Interviewer: A tryptophan stands out in this site, among valines and prolines. The target is a pyridoxamine 5'-phosphate oxidase N-terminal domain-containing protein: MAELSVAGGSVVSMGFRAMDDDEIAEFLAQPVVAVLAVDDPGWSPHVTPVWFHHLPDENRFQVMTPAKSKKTRLHRTGTGELSLSIQTVDGATAKYVNMQGVARFLPLAPDLLNAMVEKYLPEEHRAEYLANPPEDSMFDITPRRITSAVID

The starting design is a 63-residue minibinder: MSEYERGIAQIEENLELPKAFLKELQAAGNEPTFQRIQREIMIRQLKIDIAGFEAFLERARRR

Predicted structure:
């Protein structure tokens, strides 16, 4: 049960806290499937599962995206705003990060492809994947707001 | 509602999307080889995450 503590003059919400920047970077380095949300005028936002790369030193996120996907079309015809939601369980602890930001649609950077392979692909799939890489482009995302939680 | 309770509710709400994605990915068919590899890995990742979150929520409900 969550319980407030006033010892030492601080208020601590038991079982819930935000992450600091180092914790966020460590969390986002894990190979978790994220939810990408893009505005879909006249409807609720369009959501898809995505892999993502986080560049903490540059305060950026990157997502591979096929040029002819719905998320790409909606982004290119809209405001350029989008969101990522990342969550996972680590033992008895649940964690999430929510990011709202603005994306540029760019040709796929070789560094992003390599980062995705290293982060997400088991060793046995890497050669095949790199020999036949996707013809994706990328979103290069500047965050405007990041929120986080550690829940236990 | 406490921040803890709001966090739990947020996780419960969010979990329905991974379940929907899993169902959609498992139903997908004929694809280029590189898309098939990504899909298969995502299916494994989503199953692990869903199972982990369901266990976490079950424990949280007992508190």
């Amino acid at each position: 049960m969550a319980e407030l503590s006033v010892a030492g003059g601080s208020v601590v919400s038991m079982g819930f806290r935000a992450m600091d920047d180092d914790e966020i970077a460590e969390f986002l380095a894990q190979p978790v499937v994220a939810v990408l949300a893009v505005d879909d005028p006249g409807w609720s936002p369009h959501v898809t599962p995505v892999w993502f790369h986080h560049l903490p030193d540059e305060n950026r996120f990157q997502v591979m995206t096929p040029a002819k996907s719905k998320k790409t079309r909606l982004h290119r015809t809209g405001t350029g705003e989008l969101s990522l939601s990342i969550q996972t369980v680590d033992g008895a602890t649940a964690k999430y990060v929510n990011m709202q930001g603005v994306a540029r649609f760019l040709p796929l950077a070789p560094d992003l492809l390599n980062a995705m392979v290293e982060k997400y692909l088991p060793e046995e799939h890497r050669a095949e994947y790199l020999a036949n890489p996707p013809e994706d482009s990328m979103f290069d995302i500047t965050p405007r707001r990041i929120t986080s939680a550690v829940i236990d | 509602m406490s921040e803890y309770e709001r966090g739990i509710a947020q996780i419960e709400e969010n979990l329905e999307l991974p379940k929907a994605f899993l169902k959609e990915l498992q139903a997908a068919g004929n694809e280029p080889t590189f898309q098939r590899i990504q899909r298969e890995i995502m299916i494994r990742q989503l199953k692990i995450d869903i199972a982990g979150f369901e266990a976490f929520l079950e424990r949280a409900r007992r508190r």

Designer: That is the target's Trp51, which meets the second of the binder's two helices. All structures and binding effects here come from computation, not from the bench.

Interviewer: Categorise arginine in place of the binder's Gln35, which has no steady contact, with glutamate in place of Gln38, which lies against that tryptophan.

Designer: Predicted affinity-enhancing, so this mutant becomes the running best. Arg35 forms a salt bridge with the target's Asp136, while Glu38 keeps the Trp51 contact and hydrogen-bonds to the target's Tyr129. Either new polar link could be responsible.

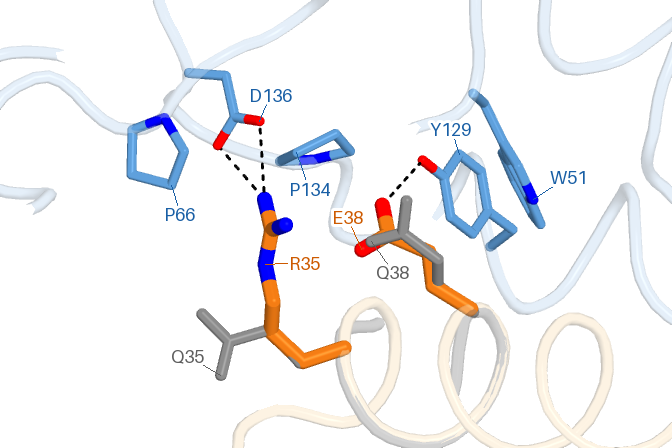
Arginine and glutamate in place of Gln35 and Gln38 near the target's Trp51, Tyr129 and Asp136, with old side chains gray, new ones orange and target residues blue. Here and below, any dashes link polar atoms that lie close in one sampled model; the description keeps to bonds found in a majority of the models.

Interviewer: Next come asparagine in place of Gln10 and glutamine in place of Leu17, which touch the target's Tyr96 and Val47 respectively. Which way does affinity shift?

Designer: Neither way in the prediction, so the running best stays. Asn10 hardly reaches Tyr96, while Gln17 still meets Val47. The original contacts seem dispensable.

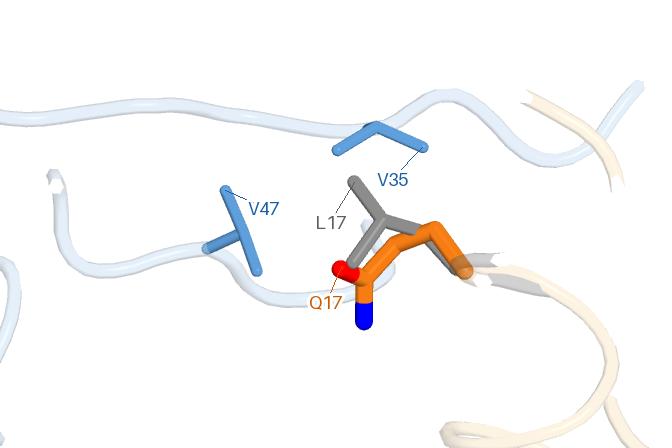
Glutamine in place of Leu17, by the target's Val35 and Val47.

Interviewer: Keep, cut or indifferent: glutamine in place of Phe34, with methionine in place of Glu38? Phe34 rests on the target's Tyr129, Pro133 and Pro134, and Glu38 bonds to Tyr129.

Designer: Cut; predicted binding worsens. Gln34 keeps those neighbours, but Met38 retains only the target's Trp51. The lost hydrogen bond or the lost aromatic ring could explain it.

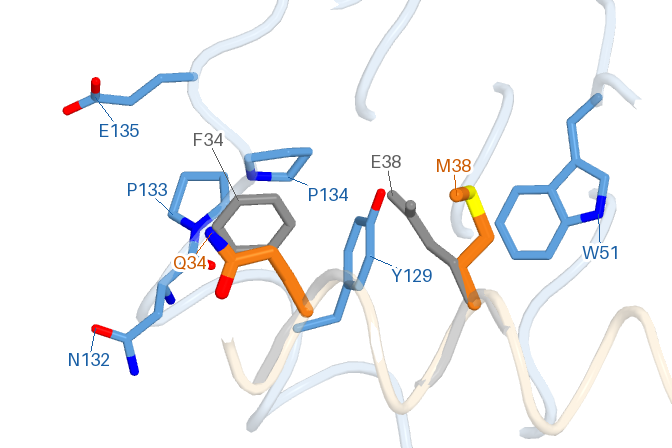
Glutamine and methionine in place of Phe34 and Glu38, by the target's Trp51, Tyr129 and Pro134.

Interviewer: Is tyrosine in place of that same Phe34 bad news, alongside methionine in place of Phe53, which covers the target's Gln87, Thr88, Val89 and Ala94?

Designer: It's neutral news in the model. Both keep their contacts, suggesting that another ring serves at 34 and a flexible chain at 53.

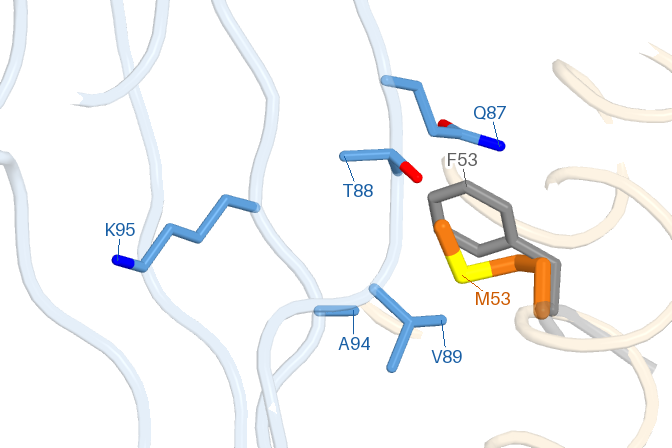
Methionine in place of Phe53, by the target's Gln87, Val89 and Ala94.

Interviewer: Briefly, what does glutamate in place of Ile8, which touches the target's Ile151, do to binding?

Designer: Impairs it, by prediction. Glu8 makes no lasting contact, and a charge probably suits that hydrophobic neighbour poorly.

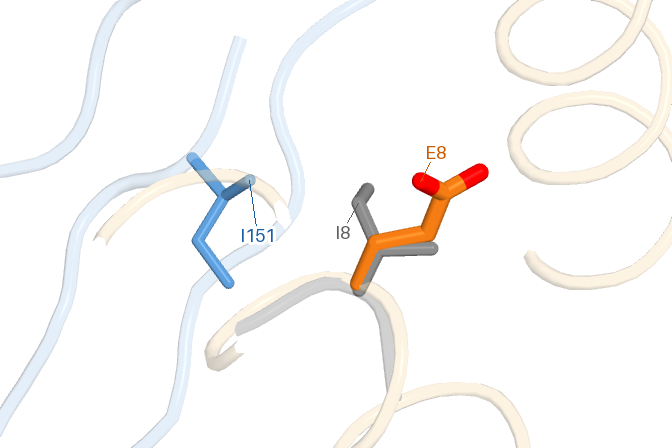
Glutamate in place of Ile8, by the target's Ile151.

Interviewer: Is leucine in place of Met42 tolerated, with threonine in place of Phe56? Met42 spans the target's Val33, Pro49, Val50 and Trp51; Phe56 covers its Ala92, Thr93, Ala94 and Ile151.

Designer: No, predicted affinity falls sharply. Leu42 loses Val50 and Trp51, and Thr56 only grazes the target's Val89 and Gly91. Two nonpolar patches probably go underfilled, though I can't divide the blame.

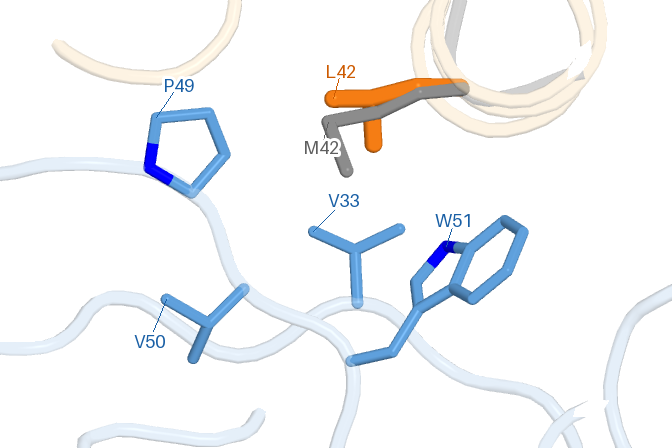
Leucine in place of Met42, by the target's Val33, Pro49, Val50 and Trp51.

Interviewer: Categorise leucine in place of Ile37, with tyrosine in place of Phe53. Ile37 meets the target's His125, Glu128 and Tyr129; Phe53 lies along its Gln87 to Val89 and Ala94.

Designer: Strongly affinity-reducing, as modelled. Leu37 keeps only His125. Tyr53 gains backbone hydrogen bonds to Gln87 and Thr88 but leaves Ala94. Isoleucine's branching may fit that target helix better, though neither mutation is isolated.

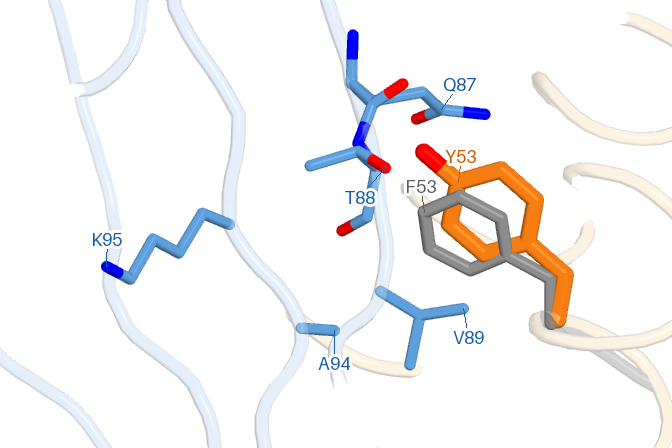
Tyrosine in place of Phe53, by the target's Gln87, Thr88 and Val89.

Interviewer: Which direction for histidine in place of that Phe53, with alanine in place of Tyr4, which contacts the target's Met14, Gly15 and Ile151?

Designer: Downward; predicted affinity drops. Ala4 just brushes Met14, and His53 loses the target's Ala94. Removing the tyrosine's broad surface is a plausible cause, but histidine may contribute.

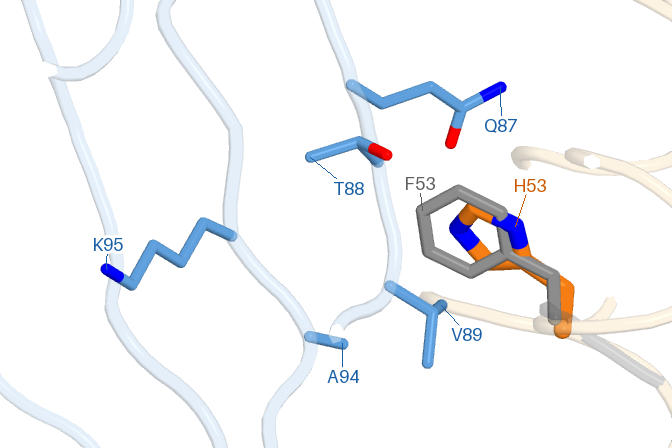
Histidine in place of Phe53, by the target's Gln87, Val89 and Ala94.

Interviewer: Your call on leucine in place of Phe21, with glutamine in place of Glu38? Phe21 sits on the target's Val35, Val47, Thr48 and Pro49; Glu38 meets its Trp51 and Tyr129.

Designer: Cut; computed binding is far worse. Leu21 keeps all four neighbours, but Gln38 loses Tyr129, as does the binder's Ile37. Glutamate's charge may help secure that hydrogen bond.

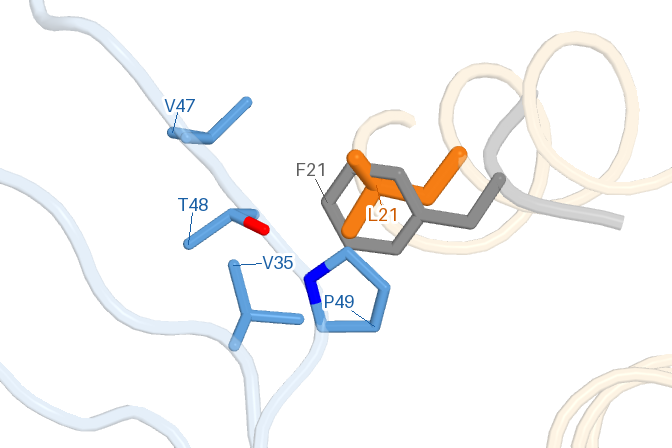
Leucine in place of Phe21, by the target's Val35, Val47, Thr48 and Pro49.

Interviewer: Is glutamine in place of Phe21, on that same patch, bad news when paired with asparagine in place of Thr33, which touches the target's Glu128?

Designer: Yes, predicted binding suffers. Gln21 hydrogen-bonds to the backbone of the target's Thr48 but loses Val47, and Asn33 scarcely meets Glu128. An amide is probably a poor substitute on so greasy a surface.

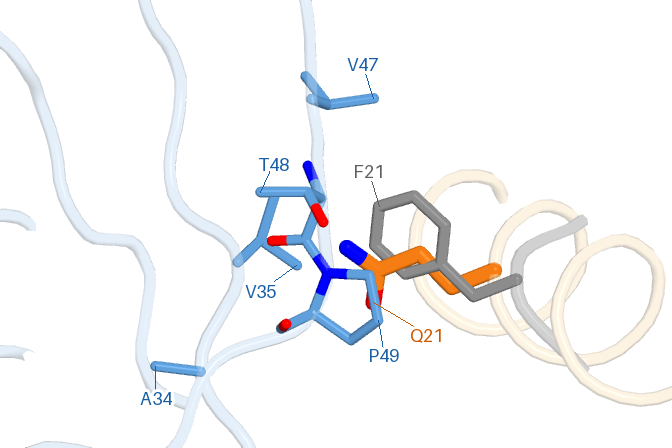
Glutamine in place of Phe21, by the target's Val35, Thr48 and Pro49.

Interviewer: Briefly, glutamine in place of Arg35, the partner of the target's Asp136, with lysine in place of Phe53, over its Gln87 to Val89 and Ala94?

Designer: No real predicted effect. The salt bridge disappears, and Lys53 lies against just Gln87 and Val89. Both mutations could be harmless, or a gain could be masking a loss.

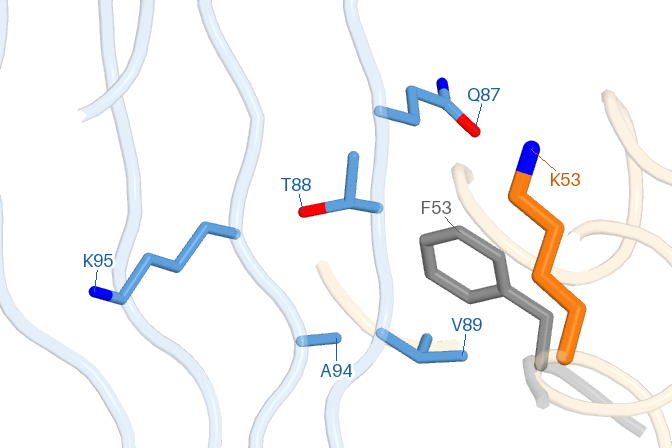
Lysine in place of Phe53, by the target's Gln87 and Val89.

Interviewer: Is leucine in place of Phe21 tolerated alone, on the target's Val35, Val47, Thr48 and Pro49?

Designer: No, modelled affinity is lost. Leucine touches the same residues, so the broad ring likely covers them better. The drop is smaller than with Gln38 included, suggesting that mutation carries its own cost.

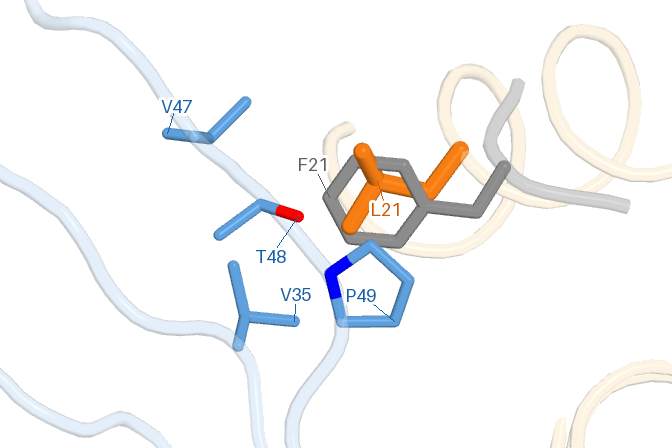
Leucine in place of Phe21, near the target's Val35, Val47 and Pro49.

Interviewer: Categorise valine in place of Ile8, beside the target's Ile151, with lysine in place of Phe53, over its Gln87 to Val89 and Ala94.

Designer: Predicted affinity-enhancing, and the new running best. Val8 only skims Ile151, Lys53 keeps Gln87 and Val89, and the binder's Ile11 shifts from Ile151 to Gln87 and Ala94. That shift also accompanies the earlier lysine mutant, where losing Arg35 may hide a benefit, but valine could matter too.

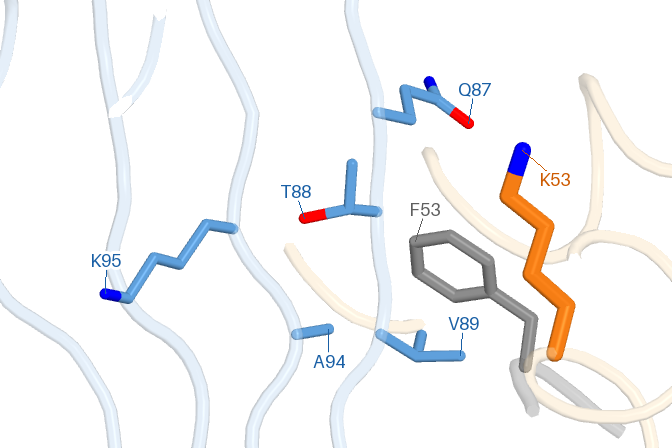
Lysine in place of Phe53, near the target's Gln87, Val89 and Ala94.

Interviewer: Which way does affinity move with aspartate in place of the binder's Glu3, which rests on the target's Phe16?

Designer: Neither way; it's predicted unchanged. Asp3 keeps Phe16 and hydrogen-bonds to the target's Ser13. A bond at the interface's edge may barely outcompete water.

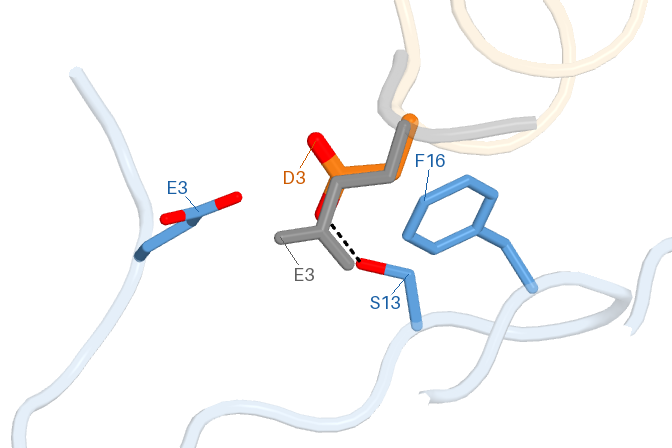
Aspartate in place of the binder's Glu3, by the target's Ser13 and Phe16.

Interviewer: Keep or cut leucine in place of Phe21, on the target's valines and Pro49, with asparagine in place of Arg35, paired with its Asp136?

Designer: Cut; expected binding worsens. Leu21 loses the target's Val47, and Asn35 trades the salt bridge for contact with its Tyr129. Leucine alone already costs predicted affinity, so asparagine's share is unclear.

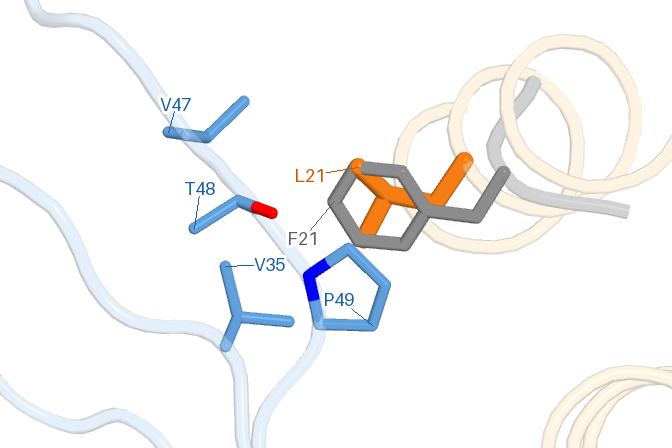
Leucine in place of Phe21, beside the target's Val35, Val47 and Pro49.

Interviewer: Is asparagine in place of Pro18, which has no steady target contact, bad news?

Designer: No, good news: predicted binding rises, and this becomes the running best. Asn18 only brushes the target's Val35, but the binder's Leu17 now leans on that valine, and its Gln10 gains a backbone hydrogen bond with the target's Gln87. Proline disrupts helical hydrogen bonding, so replacing it may let the first helix settle.

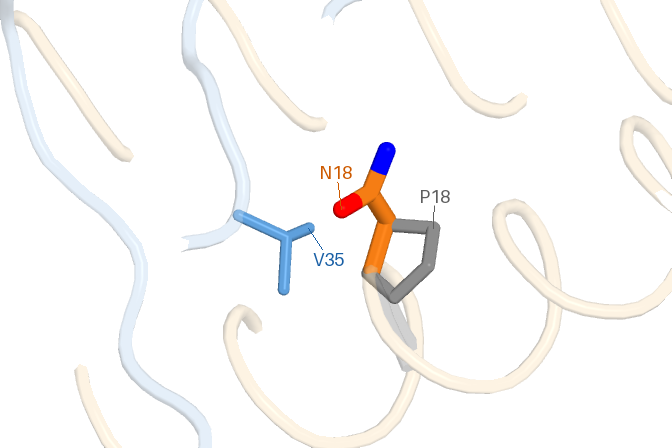
Asparagine in place of Pro18, by the target's Val35.

Interviewer: Briefly, leucine in place of the binder's Glu3, on the target's Phe16, with threonine in place of Val8, just reaching its Ile151?

Designer: No appreciable effect is predicted. Both contacts persist much as before, suggesting neither position bears much load now.

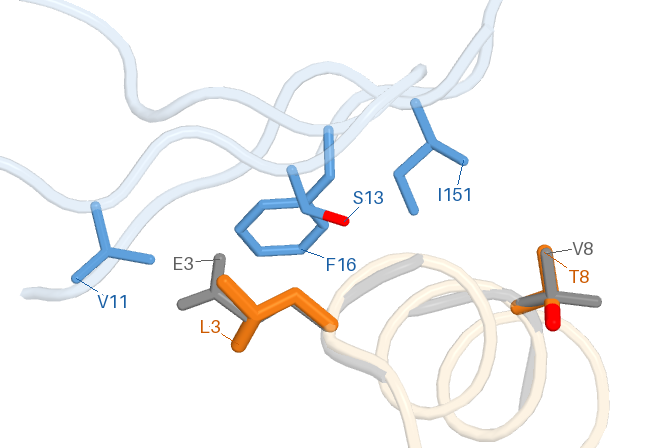
Leucine and threonine in place of the binder's Glu3 and Val8, by the target's Phe16 and Ile151.

Interviewer: Is serine in place of Asp49 tolerated, with tyrosine in place of Phe56? Asp49 grazes the target's Gln87; Phe56 covers its Val89, Ala92 to Ala94, and Ile151.

Designer: Yes, with predicted affinity about unchanged. Ser49 has no steady contact, and Tyr56 keeps everything but Ile151. Retaining a ring probably preserves the fit.

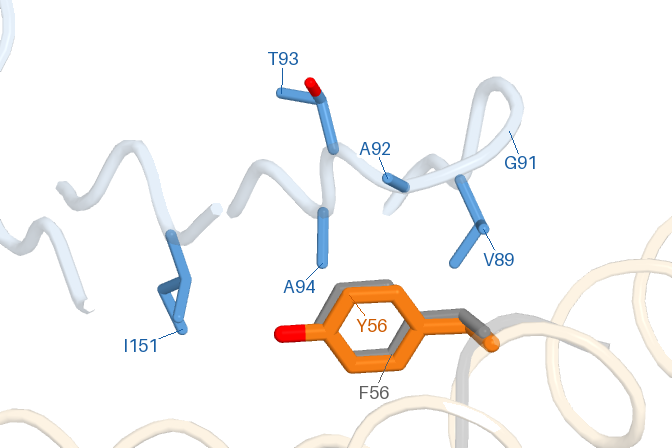
Tyrosine in place of Phe56, by the target's Val89, Ala92, Ala94 and Ile151.

Interviewer: Which design is best overall?

Designer: The one carrying Val8, Asn18, Arg35, Glu38 and Lys53, predicted to bind far better than the start: MSEYERGVAQIEENLELNKAFLKELQAAGNEPTFRRIEREIMIRQLKIDIAGKEAFLERARRR

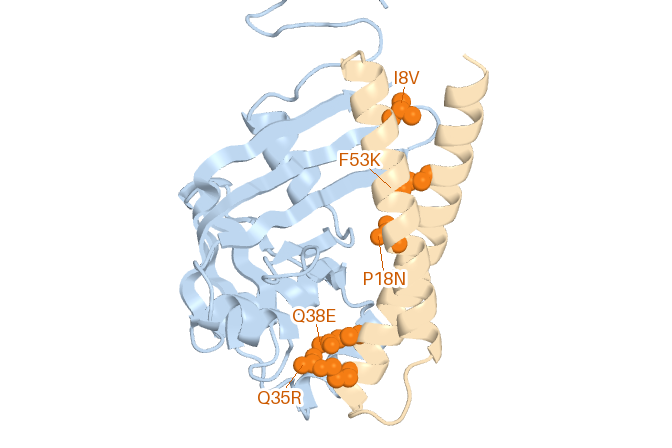
The final complex, with the target pale blue, the binder pale orange and side chains that differ from the start as orange spheres.

Interviewer: What does this target want from a binder?

Designer: The predictions favor a nonpolar core with well-placed polar partners. The clearest preference is the binder's Phe21 over the target's Val35, Val47 and Pro49. Paired mutations suggest keeping Met42 against the target's Trp51, Ile37 against its His125 to Tyr129 helix, and aromatic rings at binder positions 4, 34 and 56. They also favor Glu38 facing the target's Tyr129 and, less certainly, Arg35 facing its Asp136.

On the binder, position 53 accepts lysine or methionine, and position 3 is permissive. The predictions argue against proline at 18, glutamate at 8 and smaller side chains on the nonpolar patches, and an extra hydrogen bond does not by itself mean better predicted binding.